# Residue replacements in an antibody Fv modelled against a Fusibacter DUF1667 protein

The starting design is an antibody Fv that sits across a helix and the neighbouring loops of its target, a DUF1667 domain-containing protein from Fusibacter.

Target sequence: MNDSNVKELVCNLCPVHCNMSIEYSKWGEQIKNVYGSRCSRGYEYIKNYKFDQQCMLPTSVRLRGFRVERLPVNSDAPLPKTIVSDAMNVIKTLEIELPVKSGEIIVENILNTGVNIVATKSMF

Starting design: VH: EVQLVQSGAEVKKPGESLRISCKGSGYTFTSYAISWVRQMPGKGLEWMGRIRPRSSDTNYSPSFQGHVTLSADKSISTAYLQWSSLKASDTAIYYCARPSRYSRDSIGSWGQGTLVTVSS VL: DIQMTQSPSSLSASVGDRVTITCRASQSDSWSLNWYQQKPGKAPKLLIYAATTRASGVPSRFSGRLSGTDFTLTISSLQPEDFATYYCQQGSSSLWTFGQGTKVEIK

Predicted starting complex, target first:
């Protein structure tokens, strides 16, 4: 299930005040879909609206005792895009011993964001 | 429960040899490097080096290169720190240490320490 | 190799005080930076790893921050059990180094 990148916004360009749902890409950098807009101006309103840019962080962690094989991980909520480079620097320091279960927290509260980095696959 | 259990205190004279041990339990011993850390009386922590038991690969701090030898016997989950000729300046507490589960470059588990006293 | 310059070497504080300890790394290209707490007669205990991440079971009053080459530990409200010696450590190369330590004493 991959539904965490939807935001809601009311368009203020005309008296209709459309309630819109905006689906962003996984990293929050691109608008994938806009729902509830009654005219093309709703889309332009969203493009010019300044949200806190956020994205999920799918990546991998080194496995202890393996030269090549890695553990797939992701954030459990979107992270601000401005900290992704720092988050990757944290993840690069990590090395995990098997076994690992899907959903296991690998980094708790990364960069004090309240967001965790979790395993997305069980490996034994 | 992860445990690193070190051998007991030693009293030695300069010039004598010594090997102290660190037995790991509660985890897969060959999955983690073992570091050794010196703490001289009233002083801070000094990283001496590490060994990877699976491969016997070692890394030594320049300050300890040639002064000590690190080894491991993976069949009994034990790492060793060894001197061929002790000096009075080797008087210190020596800890073995293992990385945390989370990071290869941090220390998550420590042995209880082995006091080595070298005096004439 | 990377040198760690830790300051101050000691400080006196009261329960409830905010305490900040700083390490400076000679290079700023790695986040393999850690903090340890050591009480007399005991082995050290990991507090912070990867510059900012609290180890499991470490109270939220402890926080780590990295800004350039400045690596800081903050205790937001000092508790009686926090009087100890604190060490930073870098692990970003094949050679690890500790700072010289900061003794936190009761005022």
């Amino acid at each position: 299930m991959n539904d965490s990148n939807v935001k809601e916004l009311v368009c203020n360009l005309c008296p209709v005040h459309c309630n819109m749902s905006i689906e962003y890409s996984k990293w929050g950098e691109q608008i994938k879909n806009v729902y509830g807009s009654r005219c093309s101006r709703g889309y332009e309103y969203i493009k010019n609206y300044k949200f806190d840019q956020q994205c999920m962080l799918p990546t991998s962690v080194r496995l202890r005792g393996f030269r090549v094989e890695r553990l797939p991980v992701n954030s459990d909520a979107p992270l601000p895009k401005t900290i992704v480079s720092d988050a990757m620097n944290v993840i690069k320091t990590l090395e995990i011993e098997l076994p690992v279960k899907s959903g296991e927290i690998i980094v708790e509260n990364i960069l004090n964001t309240g967001v965790n980095i979790v395993a997305t696959k069980s490996m034994f | 429960e992860v445990q690193l259990v070190q051998s007991g205190a030693e009293v030695k004279k300069p010039g004598e040899s010594l090997r102290i041990s660190c037995k790991g339990s509660g985890y897969t011993f060959t999955s983690y490097a073992i570091s050794w850390v010196r703490q001289m009386p009233g002083k801070g922590l000094e990283w001496m080096g590490r060994i990877r038991p699976r491969s016997s690969d070692t890394n030594y701090s320049p300050s300890f290169q040639g002064h000590v030898t690190l080894s491991a016997d993976k069949s009994i989950s034990t790492a060793y720190l060894q001197w061929s000729s002790l000096k009075a300046s080797d008087t210190a507490i020596y800890y073995c240490a293992r990385p945390s589960r989370y990071s290869r470059d941090s220390i998550g588990s420590w042995g209880q320490g082995t006091l080595v006293t070298v005096s004439s | 190799d990377i040198q760690m310059t830790q300051s101050p070497s000691s400080l006196s504080a009261s329960v409830g005080d905010r305490v900040t300890i700083t390490c400076r790394a000679s290079q700023s290209d790695s986040w393999s930076l850690n903090w340890y707490q050591q009480k007399p007669g005991k082995a050290p205990k990991l507090l912070i790893y990867a510059a900012t991440t609290r180890a499991s079971g470490v109270p939220s009053r402890f926080s780590g921050r990295l800004s350039g080459t400045d690596f800081t530990l903050t205790i937001s409200s000092l508790q009686p059990e926090d009087f100890a010696t604190y060490y930073c450590q870098q692990g970003s190369s094949s050679l690890w180094t500790f700072g010289q330590g900061t003794k936190v004493e009761i005022k």

All structures and outcomes here come from computation, not from experiment. HC and LC mark the binder's heavy and light chains, each numbered sequentially rather than by an antibody scheme.

The heavy chain covers the loops. In CDR-H1, HC Ser31 rests on target Arg64, and HC Tyr32 hydrogen-bonds to Arg64 and Glu97. CDR-H3 runs along the target backbone from Glu95 to Pro99. On the light chain, LC Trp31 lies over the target helix and Leu111, while LC Ala50 meets target Val90 and LC Thr52 meets Leu111.

Each variant is built on and compared with the reference, the best design so far.

## HC R104W

Predicted binding strength for the HC R104W variant is far lower than for the reference. HC Arg104, in CDR-H3, lies against target Glu95 and Arg62. Tryptophan removes the like-charge pairing with Arg62, yet no reliable pose emerges. The site may need the positive charge near Glu95 or a flexible side chain. The replacement is dropped.

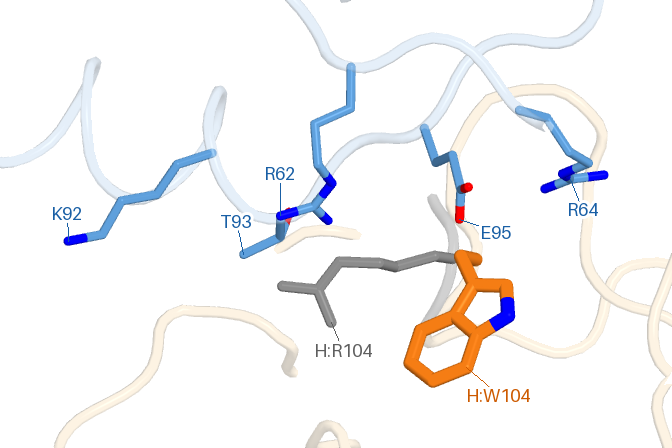
HC R104W, with the old side chain in gray, the new one in orange, and target residues including Arg62, Arg64 and Glu95 in blue. Only one of the repeated predictions is pictured each time, with dashes for its possible hydrogen bonds; the text counts only contacts that most of the models share.

## LC A50F

Should LC A50F be adopted, the target is expected to be held much more weakly. The methyl group of LC Ala50, in CDR-L2, sits against Val90 on the target helix. With phenylalanine, the Fv has no dependable placement, perhaps because a rigid ring cannot fit there. Alanine stays.

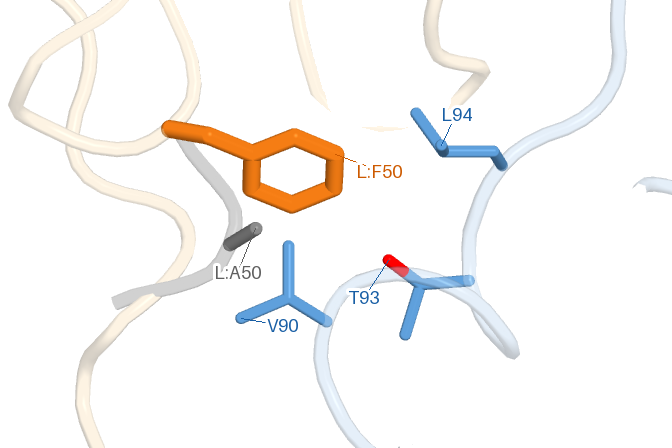
LC A50F beside target Val90, Thr93 and Leu94.

## HC S31N/HC D105Y/LC T53S

Here's what HC S31N/HC D105Y/LC T53S does to this binder: it sharply lowers predicted affinity. In the reference, HC Ser31 leans on target Arg64, HC Asp105 has no stable target partner, and LC Thr53 grazes target Val90, Val107 and Glu108. The variant does not dock convincingly, and these modest contacts do not explain why. None of the replacements is kept.

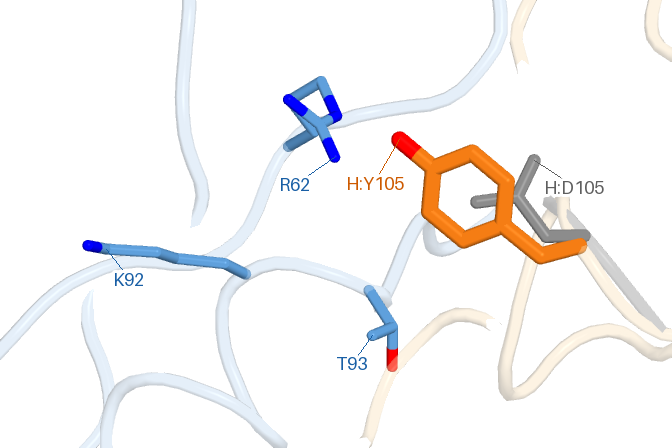
HC D105Y, laid onto the reference pose, near target Arg62, Lys92 and Thr93.

## LC A50Q

Modelled binding strength for the LC A50Q variant seems about level with the reference. Glutamine trades alanine's contact with target Val90 for a hydrogen bond to Thr93 and packing against Leu94. Elsewhere, target Glu97 gains a salt bridge with HC Arg98 and closer contact with HC Arg101 but loses its packing with HC Tyr32. LC Thr52 comes away from target Leu111.

Gains and losses appear to cancel, and the reference stands. The tolerance for glutamine suggests that phenylalanine's problem is its rigid bulk more than its length.

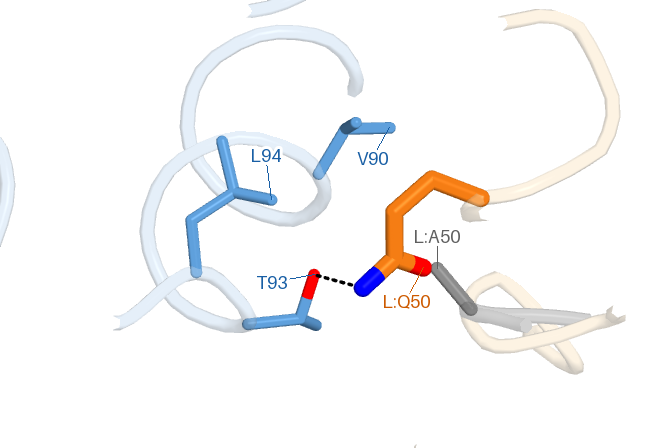
LC A50Q with target Val90, Thr93 and Leu94.

## HC S31Q/HC R104N/LC W31Y

Should HC S31Q/HC R104N/LC W31Y be adopted, the predicted hold on the target will be far weaker. HC Gln31 only brushes target Arg64 and Glu97, whereas serine rests against Arg64. HC Asn104 gives up the contact with target Arg62 and hydrogen-bonds to Arg64 and Glu95. In CDR-L1, LC Tyr31 stays on the target helix and adds a hydrogen bond to Asp86, but lacks tryptophan's reach to Leu111.

CDR-L2 gains polar contacts with target Glu108 and Leu111 and loses its packing against Val90. These changes do not readily account for so large a drop. The variant is set aside.

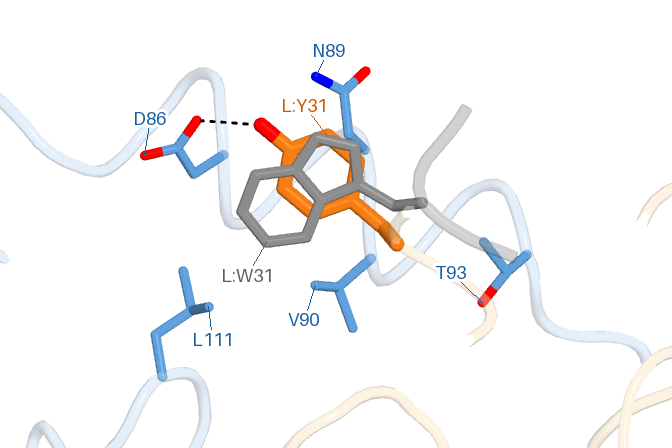
LC W31Y among target Asp86, Asn89, Val90 and Leu111.

## HC Y102W/HC R104K/LC W31N

The computed effect of HC Y102W/HC R104K/LC W31N is a large loss of affinity. In the reference, HC Tyr102 pairs backbone to backbone with target Glu95, HC Arg104 lies against Arg62 and Glu95, and LC Trp31 covers the helix. No trustworthy pose remains. Losing the aromatic cover is a plausible cause, though the heavy-chain replacements could matter as much. The reference is unchanged.

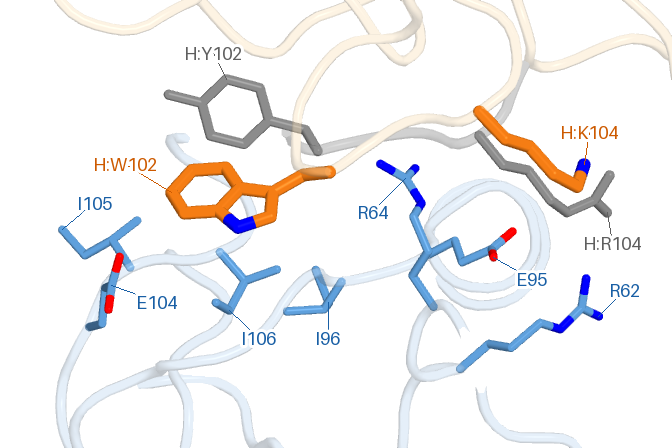
HC Y102W/HC R104K with target residues including Arg62, Glu95, Ile96 and Ile106.

## HC S31G/HC Y102F/LC W31G

Binding strength for the HC S31G/HC Y102F/LC W31G variant is predicted to fall far below that of the reference. The glycines remove side chains that touch target Arg64 and the helix, and may also loosen their loops. Phenylalanine could in principle keep the backbone bond from HC Tyr102 to target Glu95, but the pose is too uncertain to tell. Nothing carries forward.

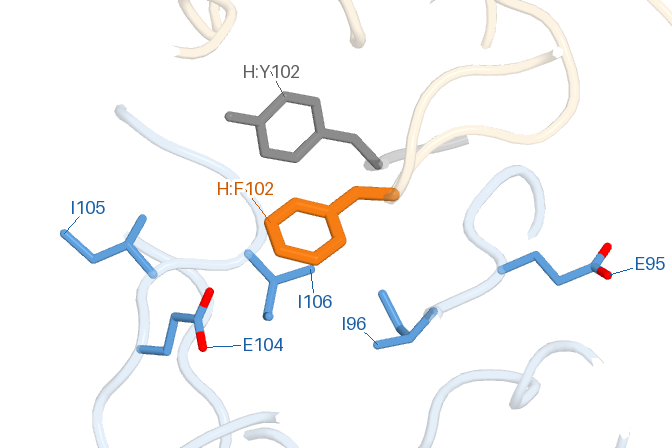
HC Y102F near target Glu95, Ile96, Glu104, Ile105 and Ile106.

## HC R101F

With HC R101F, the target is expected to be held far more loosely. HC Arg101 hydrogen-bonds to the target backbone at Glu97 and Pro99 and forms a salt bridge with Glu104. A phenyl ring offers neither donors nor charge, which probably explains why the Fv finds no settled position. Arginine is retained.

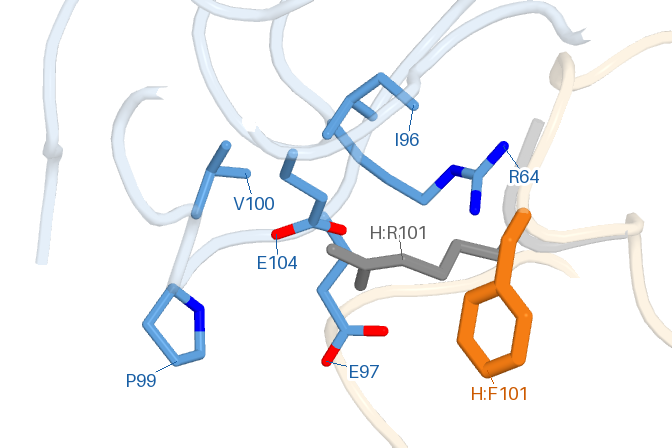
HC R101F, laid onto the reference pose, near target Glu97, Pro99 and Glu104.

## HC S31D/HC Y32H/LC W31Y

Here's what HC S31D/HC Y32H/LC W31Y does to this binder: it greatly raises predicted affinity. HC Asp31 only skims target Arg64 and Gly65, though its negative charge may suit the arginine. HC His32 keeps tyrosine's hydrogen bond to Arg64 and its packing against Arg64 and Glu97, but not the hydrogen bond to Glu97. That glutamate now makes a salt bridge with HC Arg98, which also nears the like-charged Arg64, and pairs backbones with HC Arg101.

LC Tyr31 again hydrogen-bonds to target Asp86 and gives up Leu111, while LC Ala50 eases off target Val90. Since LC W31Y also appears in a much poorer variant, the heavy-chain context probably makes the difference, although no single replacement is isolated. This variant becomes the reference.

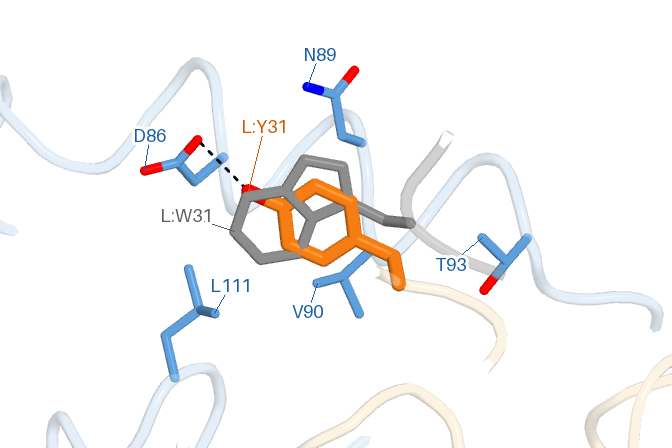
LC W31Y beside target Asp86, Asn89, Val90 and Leu111.

## HC S100G/LC Y31L/LC Y49D

Computed binding strength for the HC S100G/LC Y31L/LC Y49D variant is much lower than for the reference. The backbone of HC Ser100 bonds to target Arg64, and glycine may make it more mobile. Leucine cannot reproduce the hydrogen bond from LC Tyr31 to target Asp86. Framework residue LC Tyr49 lies against target Leu94 and bonds to the Ile106 backbone, a role that seems ill-suited to a short, charged aspartate. With no credible pose and several changes at once, the cause stays open. All are discarded.

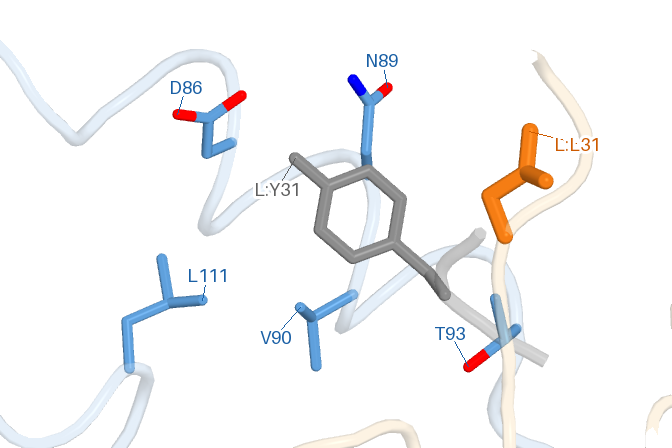
LC Y31L, laid onto the reference pose, near target Asp86, Asn89 and Val90.

## HC R101A/LC Y49N/LC A50S

Should HC R101A/LC Y49N/LC A50S be adopted, the modelled grip on the target will be much weaker. The Fv shifts to a different pose. HC Ala101 meets target Arg67 in place of Glu97, Pro99 and Glu104. LC Asn49 loses tyrosine's contacts with target Leu94 and Ile106, and LC Ser50 makes no lasting contact. This fits an anchoring role for HC Arg101, though the light-chain replacements may contribute. The reference stands.

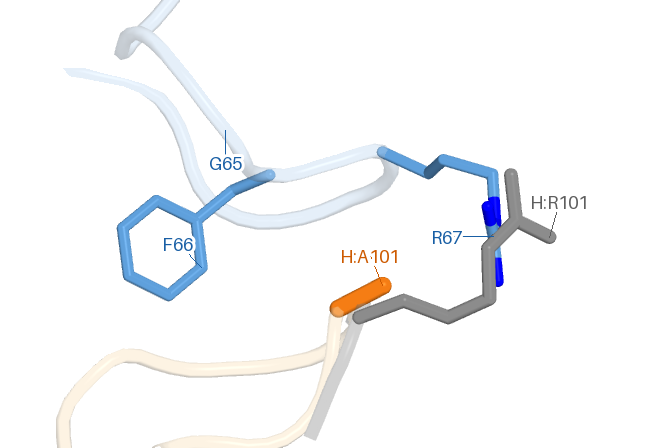
HC R101A, with the reference binder laid onto the new pose, near target Gly65, Phe66 and Arg67.

## LC A51I

The predicted effect of LC A51I is a rise in affinity. LC Ala51 has no consistent target contact, and isoleucine reaches target Leu111 only lightly, so the benefit may be indirect. HC Ser103 gains a hydrogen bond to the target Thr93 backbone, LC Tyr31 gains one to Asn89, and LC Ser32 settles against Thr93. A backbone bond from LC Gly64 to target Asn112 is lost. The larger side chain may adjust how the Fv sits on the helix. This variant becomes the reference.

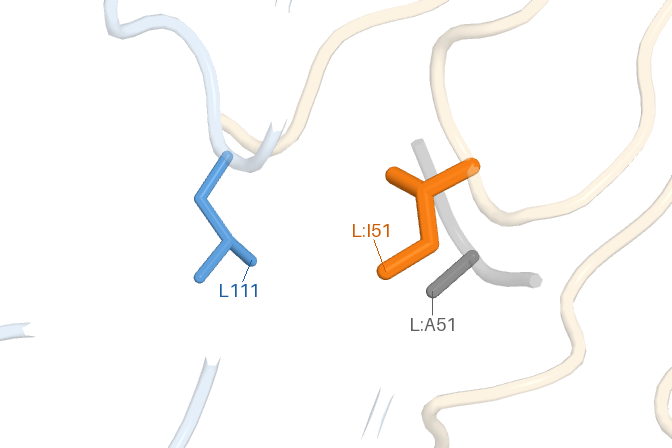
LC A51I beside target Leu111.

## HC P99W

Predicted binding strength for the HC P99W variant is far below that of the reference. HC Pro99 makes only glancing contact with target Arg64, yet tryptophan leaves no well-defined complex. Proline may shape CDR-H3 for its backbone pairing, or the indole may simply not fit. Proline stays.

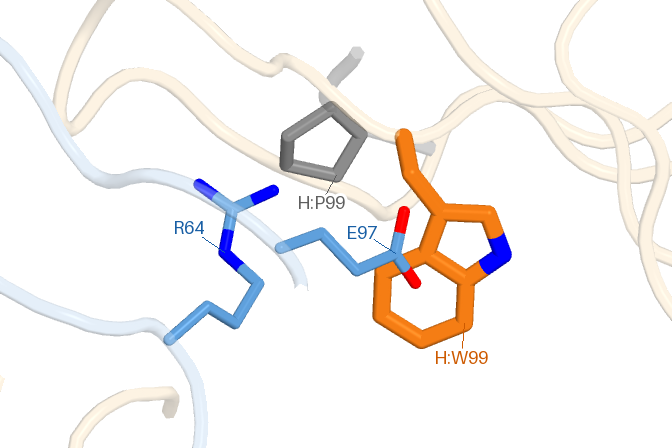
HC P99W near target Arg64 and Glu97.

## HC Y27T/HC R98N/HC S103Q

Should HC Y27T/HC R98N/HC S103Q be adopted, the target is expected to be held more weakly. HC Thr27 loses a faint contact with target Glu97. HC Asn98 removes the like charge near target Arg64 but also the salt bridge to Glu97. HC Gln103 keeps the backbone pairing with target Glu95, loses the bond to Arg64, and engages the Thr93 side chain instead of its backbone.

Meanwhile, HC His32 switches its hydrogen bond from target Arg64 to Glu97, HC Pro99 moves against Arg64, and LC Tyr49 comes off target Leu94. The lost salt bridge is one possible cause among several. The variant is not kept.

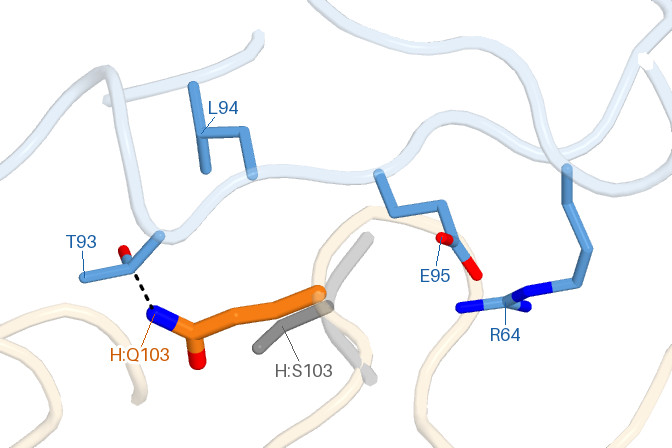
HC S103Q with target Arg64, Thr93, Leu94 and Glu95.

## The final design and what the target favors

The best design overall carries HC S31D/HC Y32H/LC W31Y/LC A51I and is predicted to bind far better than the starting design.

Final design: VH: EVQLVQSGAEVKKPGESLRISCKGSGYTFTDHAISWVRQMPGKGLEWMGRIRPRSSDTNYSPSFQGHVTLSADKSISTAYLQWSSLKASDTAIYYCARPSRYSRDSIGSWGQGTLVTVSS VL: DIQMTQSPSSLSASVGDRVTITCRASQSDSYSLNWYQQKPGKAPKLLIYAITTRASGVPSRFSGRLSGTDFTLTISSLQPEDFATYYCQQGSSSLWTFGQGTKVEIK

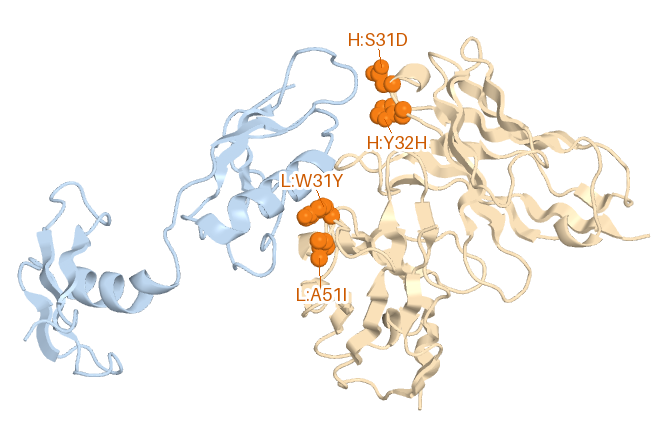
The whole final complex, with the target in pale blue, the binder in pale orange, and side chains that differ from the start as orange spheres.

The predictions favor a CDR-H3 whose backbone, from HC Arg101 to HC Ser103, pairs with target Glu97 and Glu95. They favor arginine at HC 101, where it reaches target Glu104, along with HC Pro99 and HC Arg104. Around target Arg64 and Glu97, the preferred set is acidic HC Asp31, hydrogen-bonding HC His32 and basic HC Arg98, although none is tested alone.

On the light chain, the predictions favor tyrosine at LC 31 over target Asp86, Asn89 and Val90, and tyrosine at LC 49 against Leu94, again on the evidence of combined replacements. A small or flexible residue suits LC 50, and isoleucine is preferred to alanine at LC 51.

They disfavor large aromatics at HC 99, HC 101, HC 104 and LC 50, as well as combinations that strip the ring from LC 31 or LC 49. Added hydrogen bonds or the removal of a like-charge pair do not by themselves ensure better predicted binding.